A nanobody against ribosomal protein uL22

The starting design is a nanobody modelled against a helical face of large ribosomal subunit protein uL22 from Candidatus Magasanikbacteria. None of these binders has been made or tested, and all structures and binding outcomes are computed.

Target: MKTAARLKTVRMSVRKVRLVADMVRGMNALEAVTRLQFLRRDAAEPIAKLIQSAVANAEHNHKAEPEKLWISSISADNAGFLKRFRPRAMGRAAEIHKHMAHINLELTDEPKTAKK

Starting nanobody: QVQLQESGGGLVQAGGSLRLSCTTSGLIFSVYNNSWFRQAPGEEREFVGAIGGIDDSTDYADSVKGRFTISRDNAKNTFYLQMNSLKTEDTAVYYCAAGLRENARSVEEYRYWGQGTQVTVSS

Predicted starting complex, target first:
Amino acid sequence: MKTAARLKTVRMSVRKVRLVADMVRGMNALEAVTRLQFLRRDAAEPIAKLIQSAVANAEHNHKAEPEKLWISSISADNAGFLKRFRPRAMGRAAEIHKHMAHINLELTDEPKTAKK
Amino acid sequence: QVQLQESGGGLVQAGGSLRLSCTTSGLIFSVYNNSWFRQAPGEEREFVGAIGGIDDSTDYADSVKGRFTISRDNAKNTFYLQMNSLKTEDTAVYYCAAGLRENARSVEEYRYWGQGTQVTVSS
């Protein structure tokens, strides 16, 4: 069984999200959530919540065993940016871009070695 | 196997305080959300409150807001319900529940349940 989840428009850059996503790819899902709780990165909490929600959905919708689920895919896409302005000297304002990301997740309970 | 065991129930005077504990085993404790429900005789189970496993966010029924506090101790694998300013209408069997859905208010969202502990508030 495979199940997908997506978190749209997280207010952080794709680079920051990908750093954390790379750390949990291929992990048991609940173990990943536990590890993310100790990680001092801004992306840890939204990714942990996304994984937890996906496990809950798999359990509810597919009767999956939460303990058997693992992260078969996790990725981040560019979601654009928000314009912000900071005051500067001489009454000017500098435009800054606050980048955003989408996070894609896939969980499965298929054994990693089931394909020989 | 997953087990939830409530304790700390009993008889208490109105205006008093009581702390319920829910000790868990067989769960990855830090990732599970807790909820407390209560059931008076002849009534349906009523949501009391919930705490999220990841971010410790809390949600309370209006009838207990400001009087009850949910907390947890990851080192002891234990959820707590602190009940203050107790009223006779708080008399019920209190149930500890655990699940992976954050801050859900319905019974169906929680996979694991304790056997319940009686709380009786006398006037």

Numbering runs sequentially along each chain, without an antibody scheme. In CDR1, I28 rests on target L30, S30 hydrogen-bonds to target Q37, and V31 lies against target V33 and T34. In CDR2, I54 nestles among target V33, A48, K49 and Q52, while D55 pairs with target K49. In CDR3, L100 covers target V55, A56 and P66, R101 hydrogen-bonds to target N57, and E102 and R111 form salt bridges with target K49 and E59, respectively. Every substitution is made in the nanobody, on the running best.

Following S30→G/G53→A, predicted binding is enhanced. Position 30 gives up its side-chain hydrogen bond to target Q37 but keeps the backbone one, suggesting that the hydroxyl is dispensable. A53 grazes target Q52 as well as Q37. Neither substitution can be credited alone, and both carry forward.

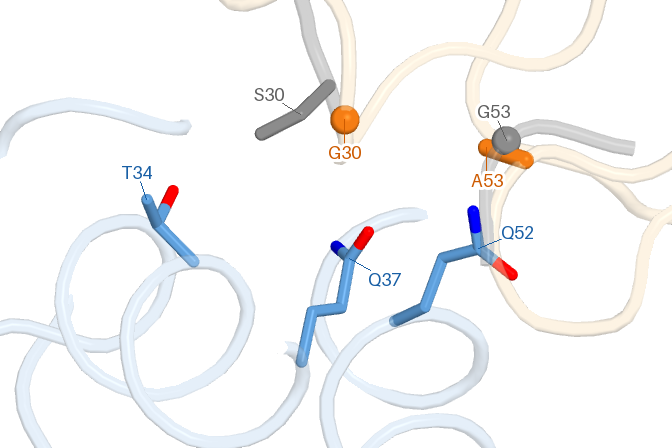
S30→G/G53→A near target T34, Q37 and Q52, with old side chains gray, new ones orange and target residues blue. The close-ups each come from a single predicted structure, whose polar contacts are dashed; the text follows the consensus of the predictions, so the two can differ.

Think of G30→S/N33→P/E109→Y as a large downgrade to predicted binding. No reliable pose emerges. Serine was accommodated at the start and E109 has no lasting contact, so suspicion falls on proline, which cannot reproduce the hydrogen bond from N33 to target Q52 and constrains the backbone.

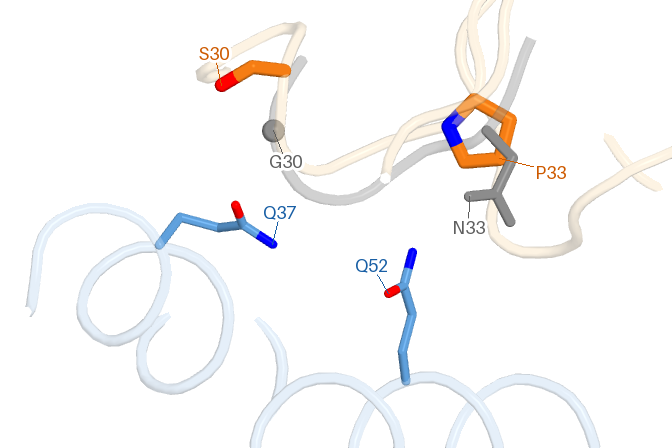
G30→S and N33→P with target Q37 and Q52.

The G30→Q variant's modelled binding roughly parallels the running best. The backbone bond to target Q37 persists, and nanobody L27 replaces I28 against target L30. Glutamine adds no steady contact of its own, and glycine stays.

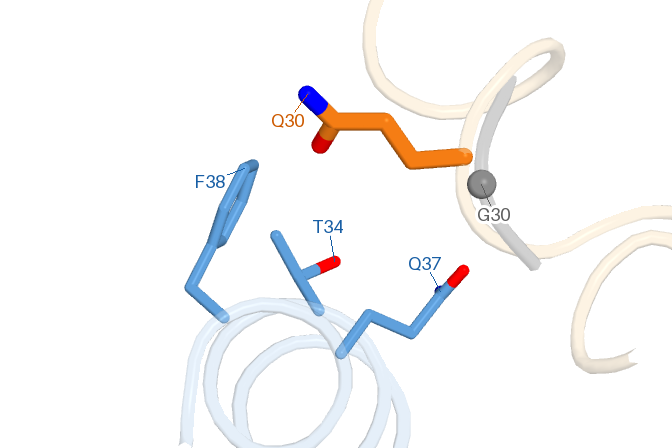
G30→Q beside target T34, Q37 and F38.

Predicted affinity for the I54→V variant goes down. Valine, one carbon smaller, still meets target A48 and K49 but no longer reaches V33 or Q52. The hollow between these residues appears to need isoleucine's full length.

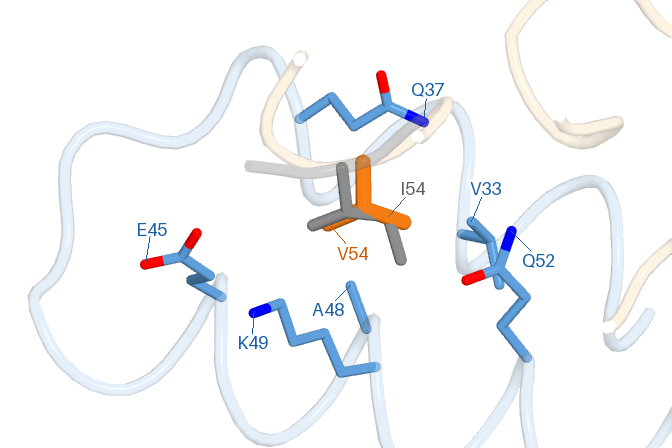
I54→V among target V33, A48, K49 and Q52.

Following N33→T/L100→F, computed binding is sharply reduced. The variant has no dependable placement. Threonine may be too short to bond with target Q52, or the rigid ring may fit poorly where leucine met target V55, A56 and P66; the effects cannot be separated.

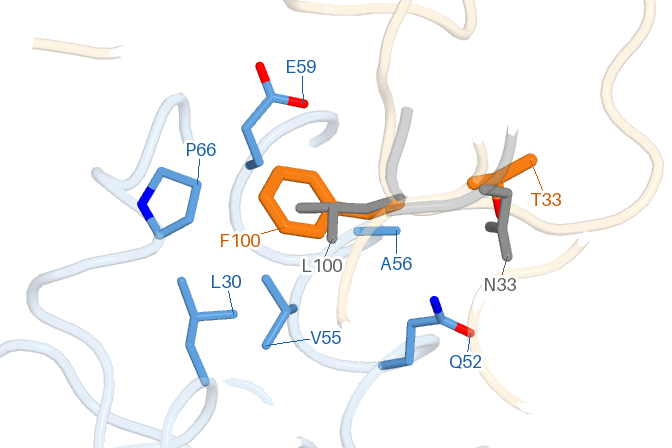
N33→T/L100→F with target Q52, V55, A56 and P66.

Think of G30→R/G52→E/A53→T as an upgrade to predicted binding. R30 keeps the backbone bond to target Q37 and lies along target T34 and F38, a surface that plausibly suits its long aliphatic stem and flat guanidinium group. Nanobody E52 makes no steady contact, and T53 only brushes the target, as alanine did. All three carry forward, their individual shares unknown.

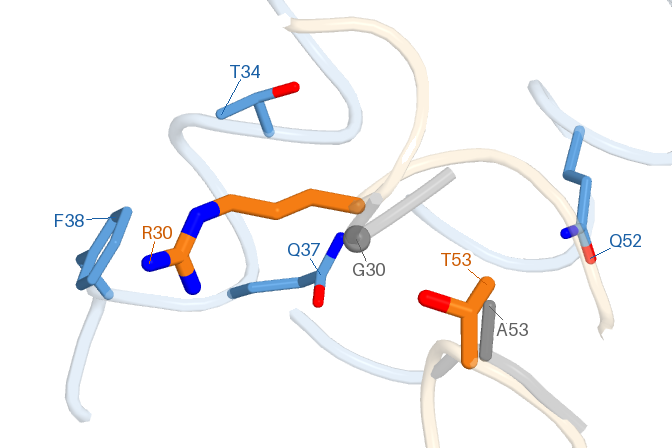
G30→R and A53→T with target T34, Q37, F38 and Q52.

The V31→D/R111→K variant's modelled binding falls far short of the running best. Its position on the target is unresolved. Aspartate would bring a charge, costly to strip of water, to the nonpolar target L30 and V33. Lysine preserves the charge that pairs with target E59 and seems the milder change, although neither is isolated.

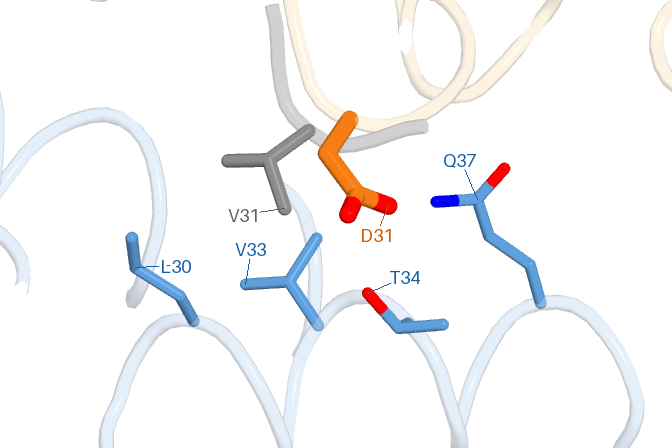
V31→D, laid onto the earlier design's pose, near target L30, V33 and T34.

Predicted affinity for the R30→Y/N33→E/T53→V variant goes down steeply. Y30 keeps arginine's contacts with target T34, Q37 and F38, and V53 remains marginal. The clearest difference is at position 33, where glutamate merely skims target Q52. Unlike asparagine, its charged side chain cannot donate a hydrogen bond, which may explain the loss.

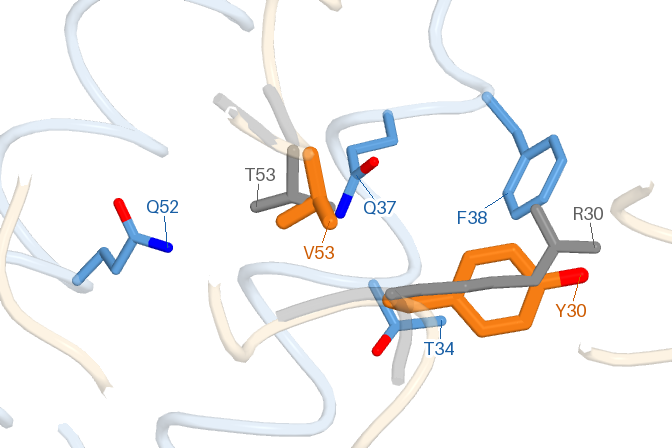
R30→Y and T53→V with target T34, Q37, F38 and Q52.

Following L100→I, predicted binding is greatly reduced. Isoleucine meets target Q52 and A56 but leaves V55 and P66. Elsewhere, nanobody I54 loses target V33 and Q52 and R101 loses target A56, while T53 and I54 gain contacts with target Q37. Branching nearer the backbone seems to shift the whole fit, even at equal size.

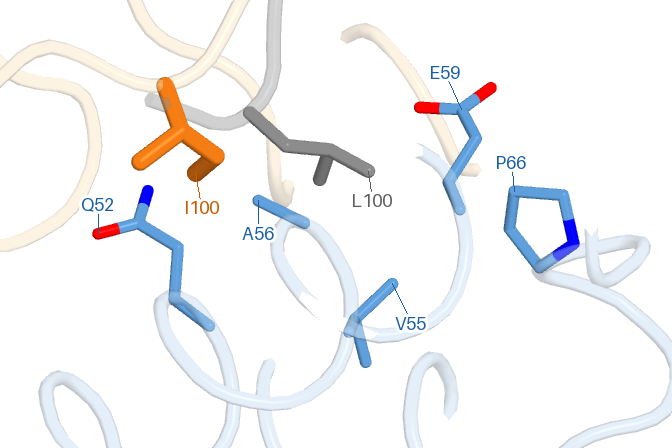
L100→I with target Q52, V55, A56 and P66.

Think of R111→L as a downgrade to computed binding. Leucine still touches target E59 but cannot form arginine's salt bridge. A new contact between nanobody L27 and target L30 apparently does not compensate, suggesting that the charge matters here.

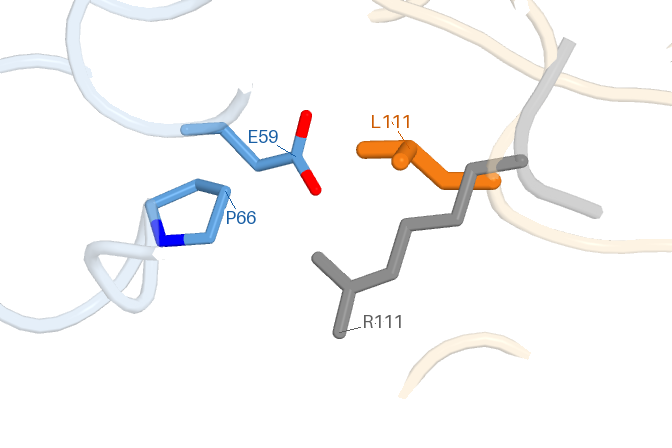
R111→L beside target E59 and P66.

The D55→K/R101→T variant's modelled binding badly underperforms the running best. K55 trades the salt bridge with target K49 for one with target E45, removing a like-charge approach, and nanobody E52 takes over K49. However, T101 loses arginine's hold on target A56, N57 and H60. Nanobody N33 also loses its bond to target Q52, and I54 slips from target V33 and Q52. These losses probably outweigh the new charge pairs.

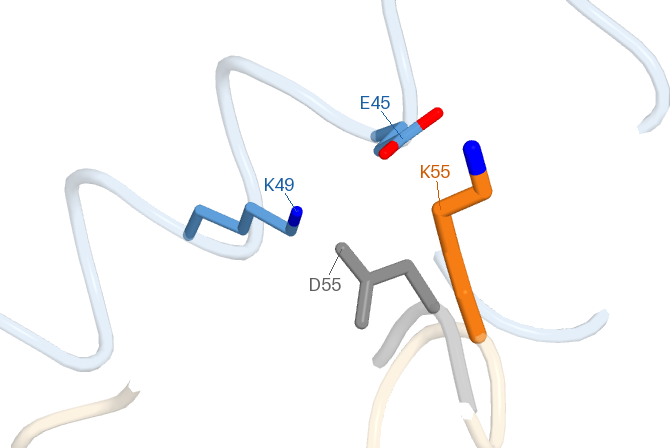
D55→K with target E45 and K49.

Predicted affinity for the N33→A/I54→E/Y112→L variant drops a long way. No convincing complex forms in the model. Alanine removes the side-chain bond to target Q52, and glutamate puts a charge in the largely nonpolar hollow by target V33 and A48. Either could be responsible, whereas Y112 only grazed target E67.

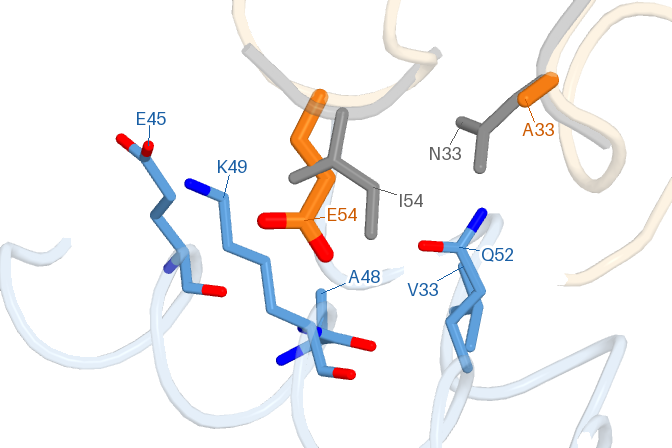
I54→E and N33→A, laid onto the earlier design's pose, near target V33, A48, K49 and Q52.

Following V31→A, predicted binding is enhanced. Alanine gives up target V33 but retains target L30 and the backbone bond to target Q52, and nanobody Y32 now reaches target L30 too. The smaller side chain may let CDR1 settle more comfortably against the helices. A31 carries forward.

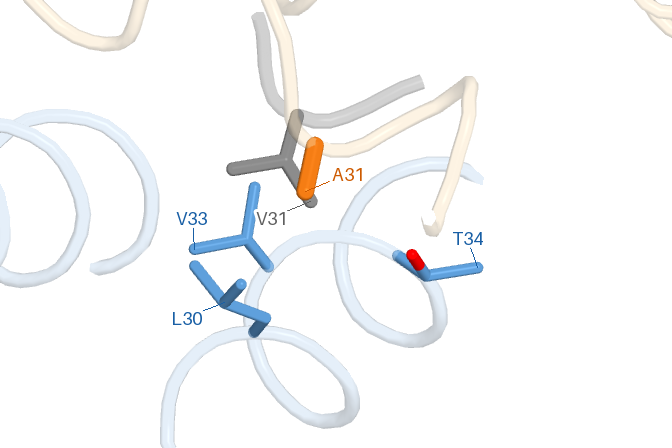
V31→A beside target L30, V33 and T34.

Think of T53→Q/L100→W as a severe downgrade to predicted binding. The model finds no trustworthy arrangement. Tryptophan may be too bulky for leucine's site at target V55, A56 and P66, echoing the phenylalanine variant, though the longer glutamine could also crowd target Q37 and Q52.

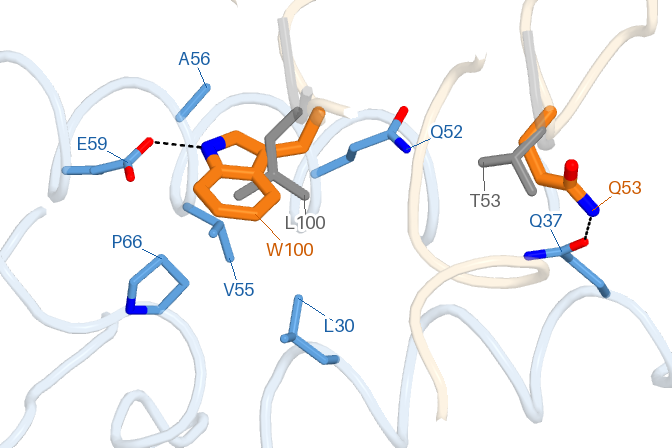
T53→Q/L100→W with target Q37, Q52, V55, A56 and P66.

The D55→Y variant's modelled binding underperforms the running best. Tyrosine lies against target E45 and K49 but forms no salt bridge. As in the lysine variant, nanobody E52 picks up target K49 while I54 loses target V33 and Q52. Aspartate may therefore help to seat its neighbor, despite its own closeness to target E45.

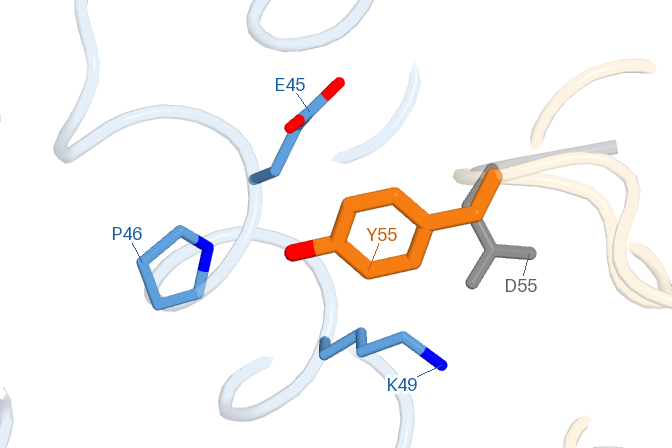
D55→Y with target E45, P46 and K49.

Predicted affinity for the R30→S/A31→V/T53→G variant goes down markedly. These reversions restore the starting sequence except for nanobody E52. S30 and G53 gain hydrogen bonds to target Q37, and V31 returns to target V33 and T34. Yet position 30 leaves target T34 and F38, and positions 31 and 32 leave target L30. Covering these surfaces appears to be worth more than the extra hydrogen bonds.

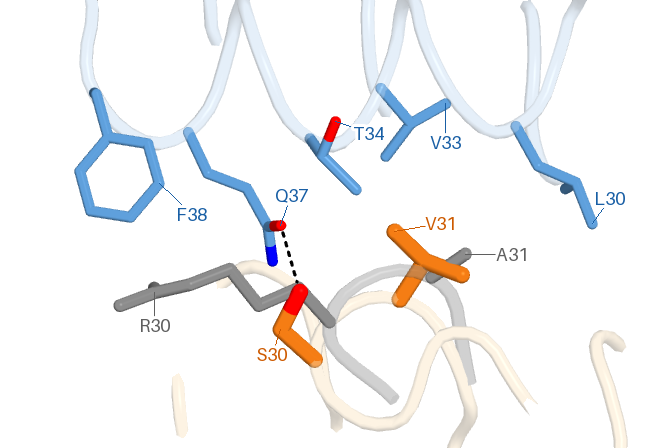
R30→S and A31→V with target L30, V33, T34, Q37 and F38.

The best design overall is the V31→A variant, which differs from the start by S30→R/V31→A/G52→E/G53→T. It has a confidently modelled interface and is predicted to bind far better than the starting nanobody.

Final nanobody: QVQLQESGGGLVQAGGSLRLSCTTSGLIFRAYNNSWFRQAPGEEREFVGAIETIDDSTDYADSVKGRFTISRDNAKNTFYLQMNSLKTEDTAVYYCAAGLRENARSVEEYRYWGQGTQVTVSS

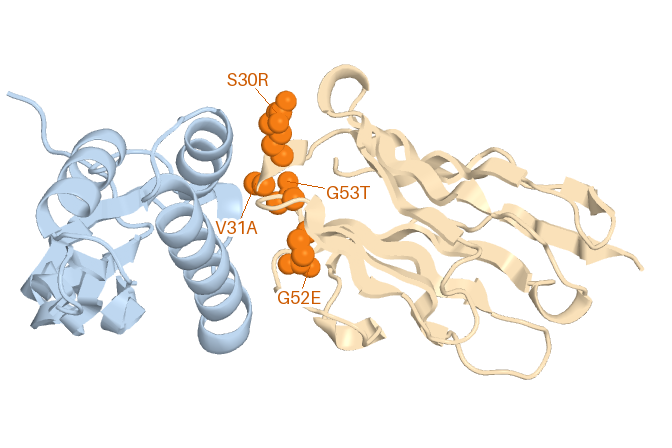
The final complex, with the target pale blue, the nanobody pale orange and side chains that differ from the start as orange spheres.

Against this target, the predictions favor close nonpolar fit supported by well-placed polar contacts. In CDR1, they favor a small, uncharged residue at 31, with I28 and Y32 joining it around target L30. They also favor arginine at 30 across target T34 and F38, and asparagine at 33 bonded to target Q52, although neither was changed in isolation. In CDR2, they prefer isoleucine at 54, filling the hollow by target V33 and A48, and aspartate at 55, facing target K49. In CDR3, they prefer leucine at 100 over target V55, A56 and P66, with arginines at 101 and 111 for target N57 and E59.

The models discourage shortening I54, moving the branch of L100, and replacing the charges at 55 or 111 with neutral bulk. On the weaker evidence of combined substitutions, they also disfavor acids at 31 or 54, aromatic rings at 100, and the loss of N33 or R101.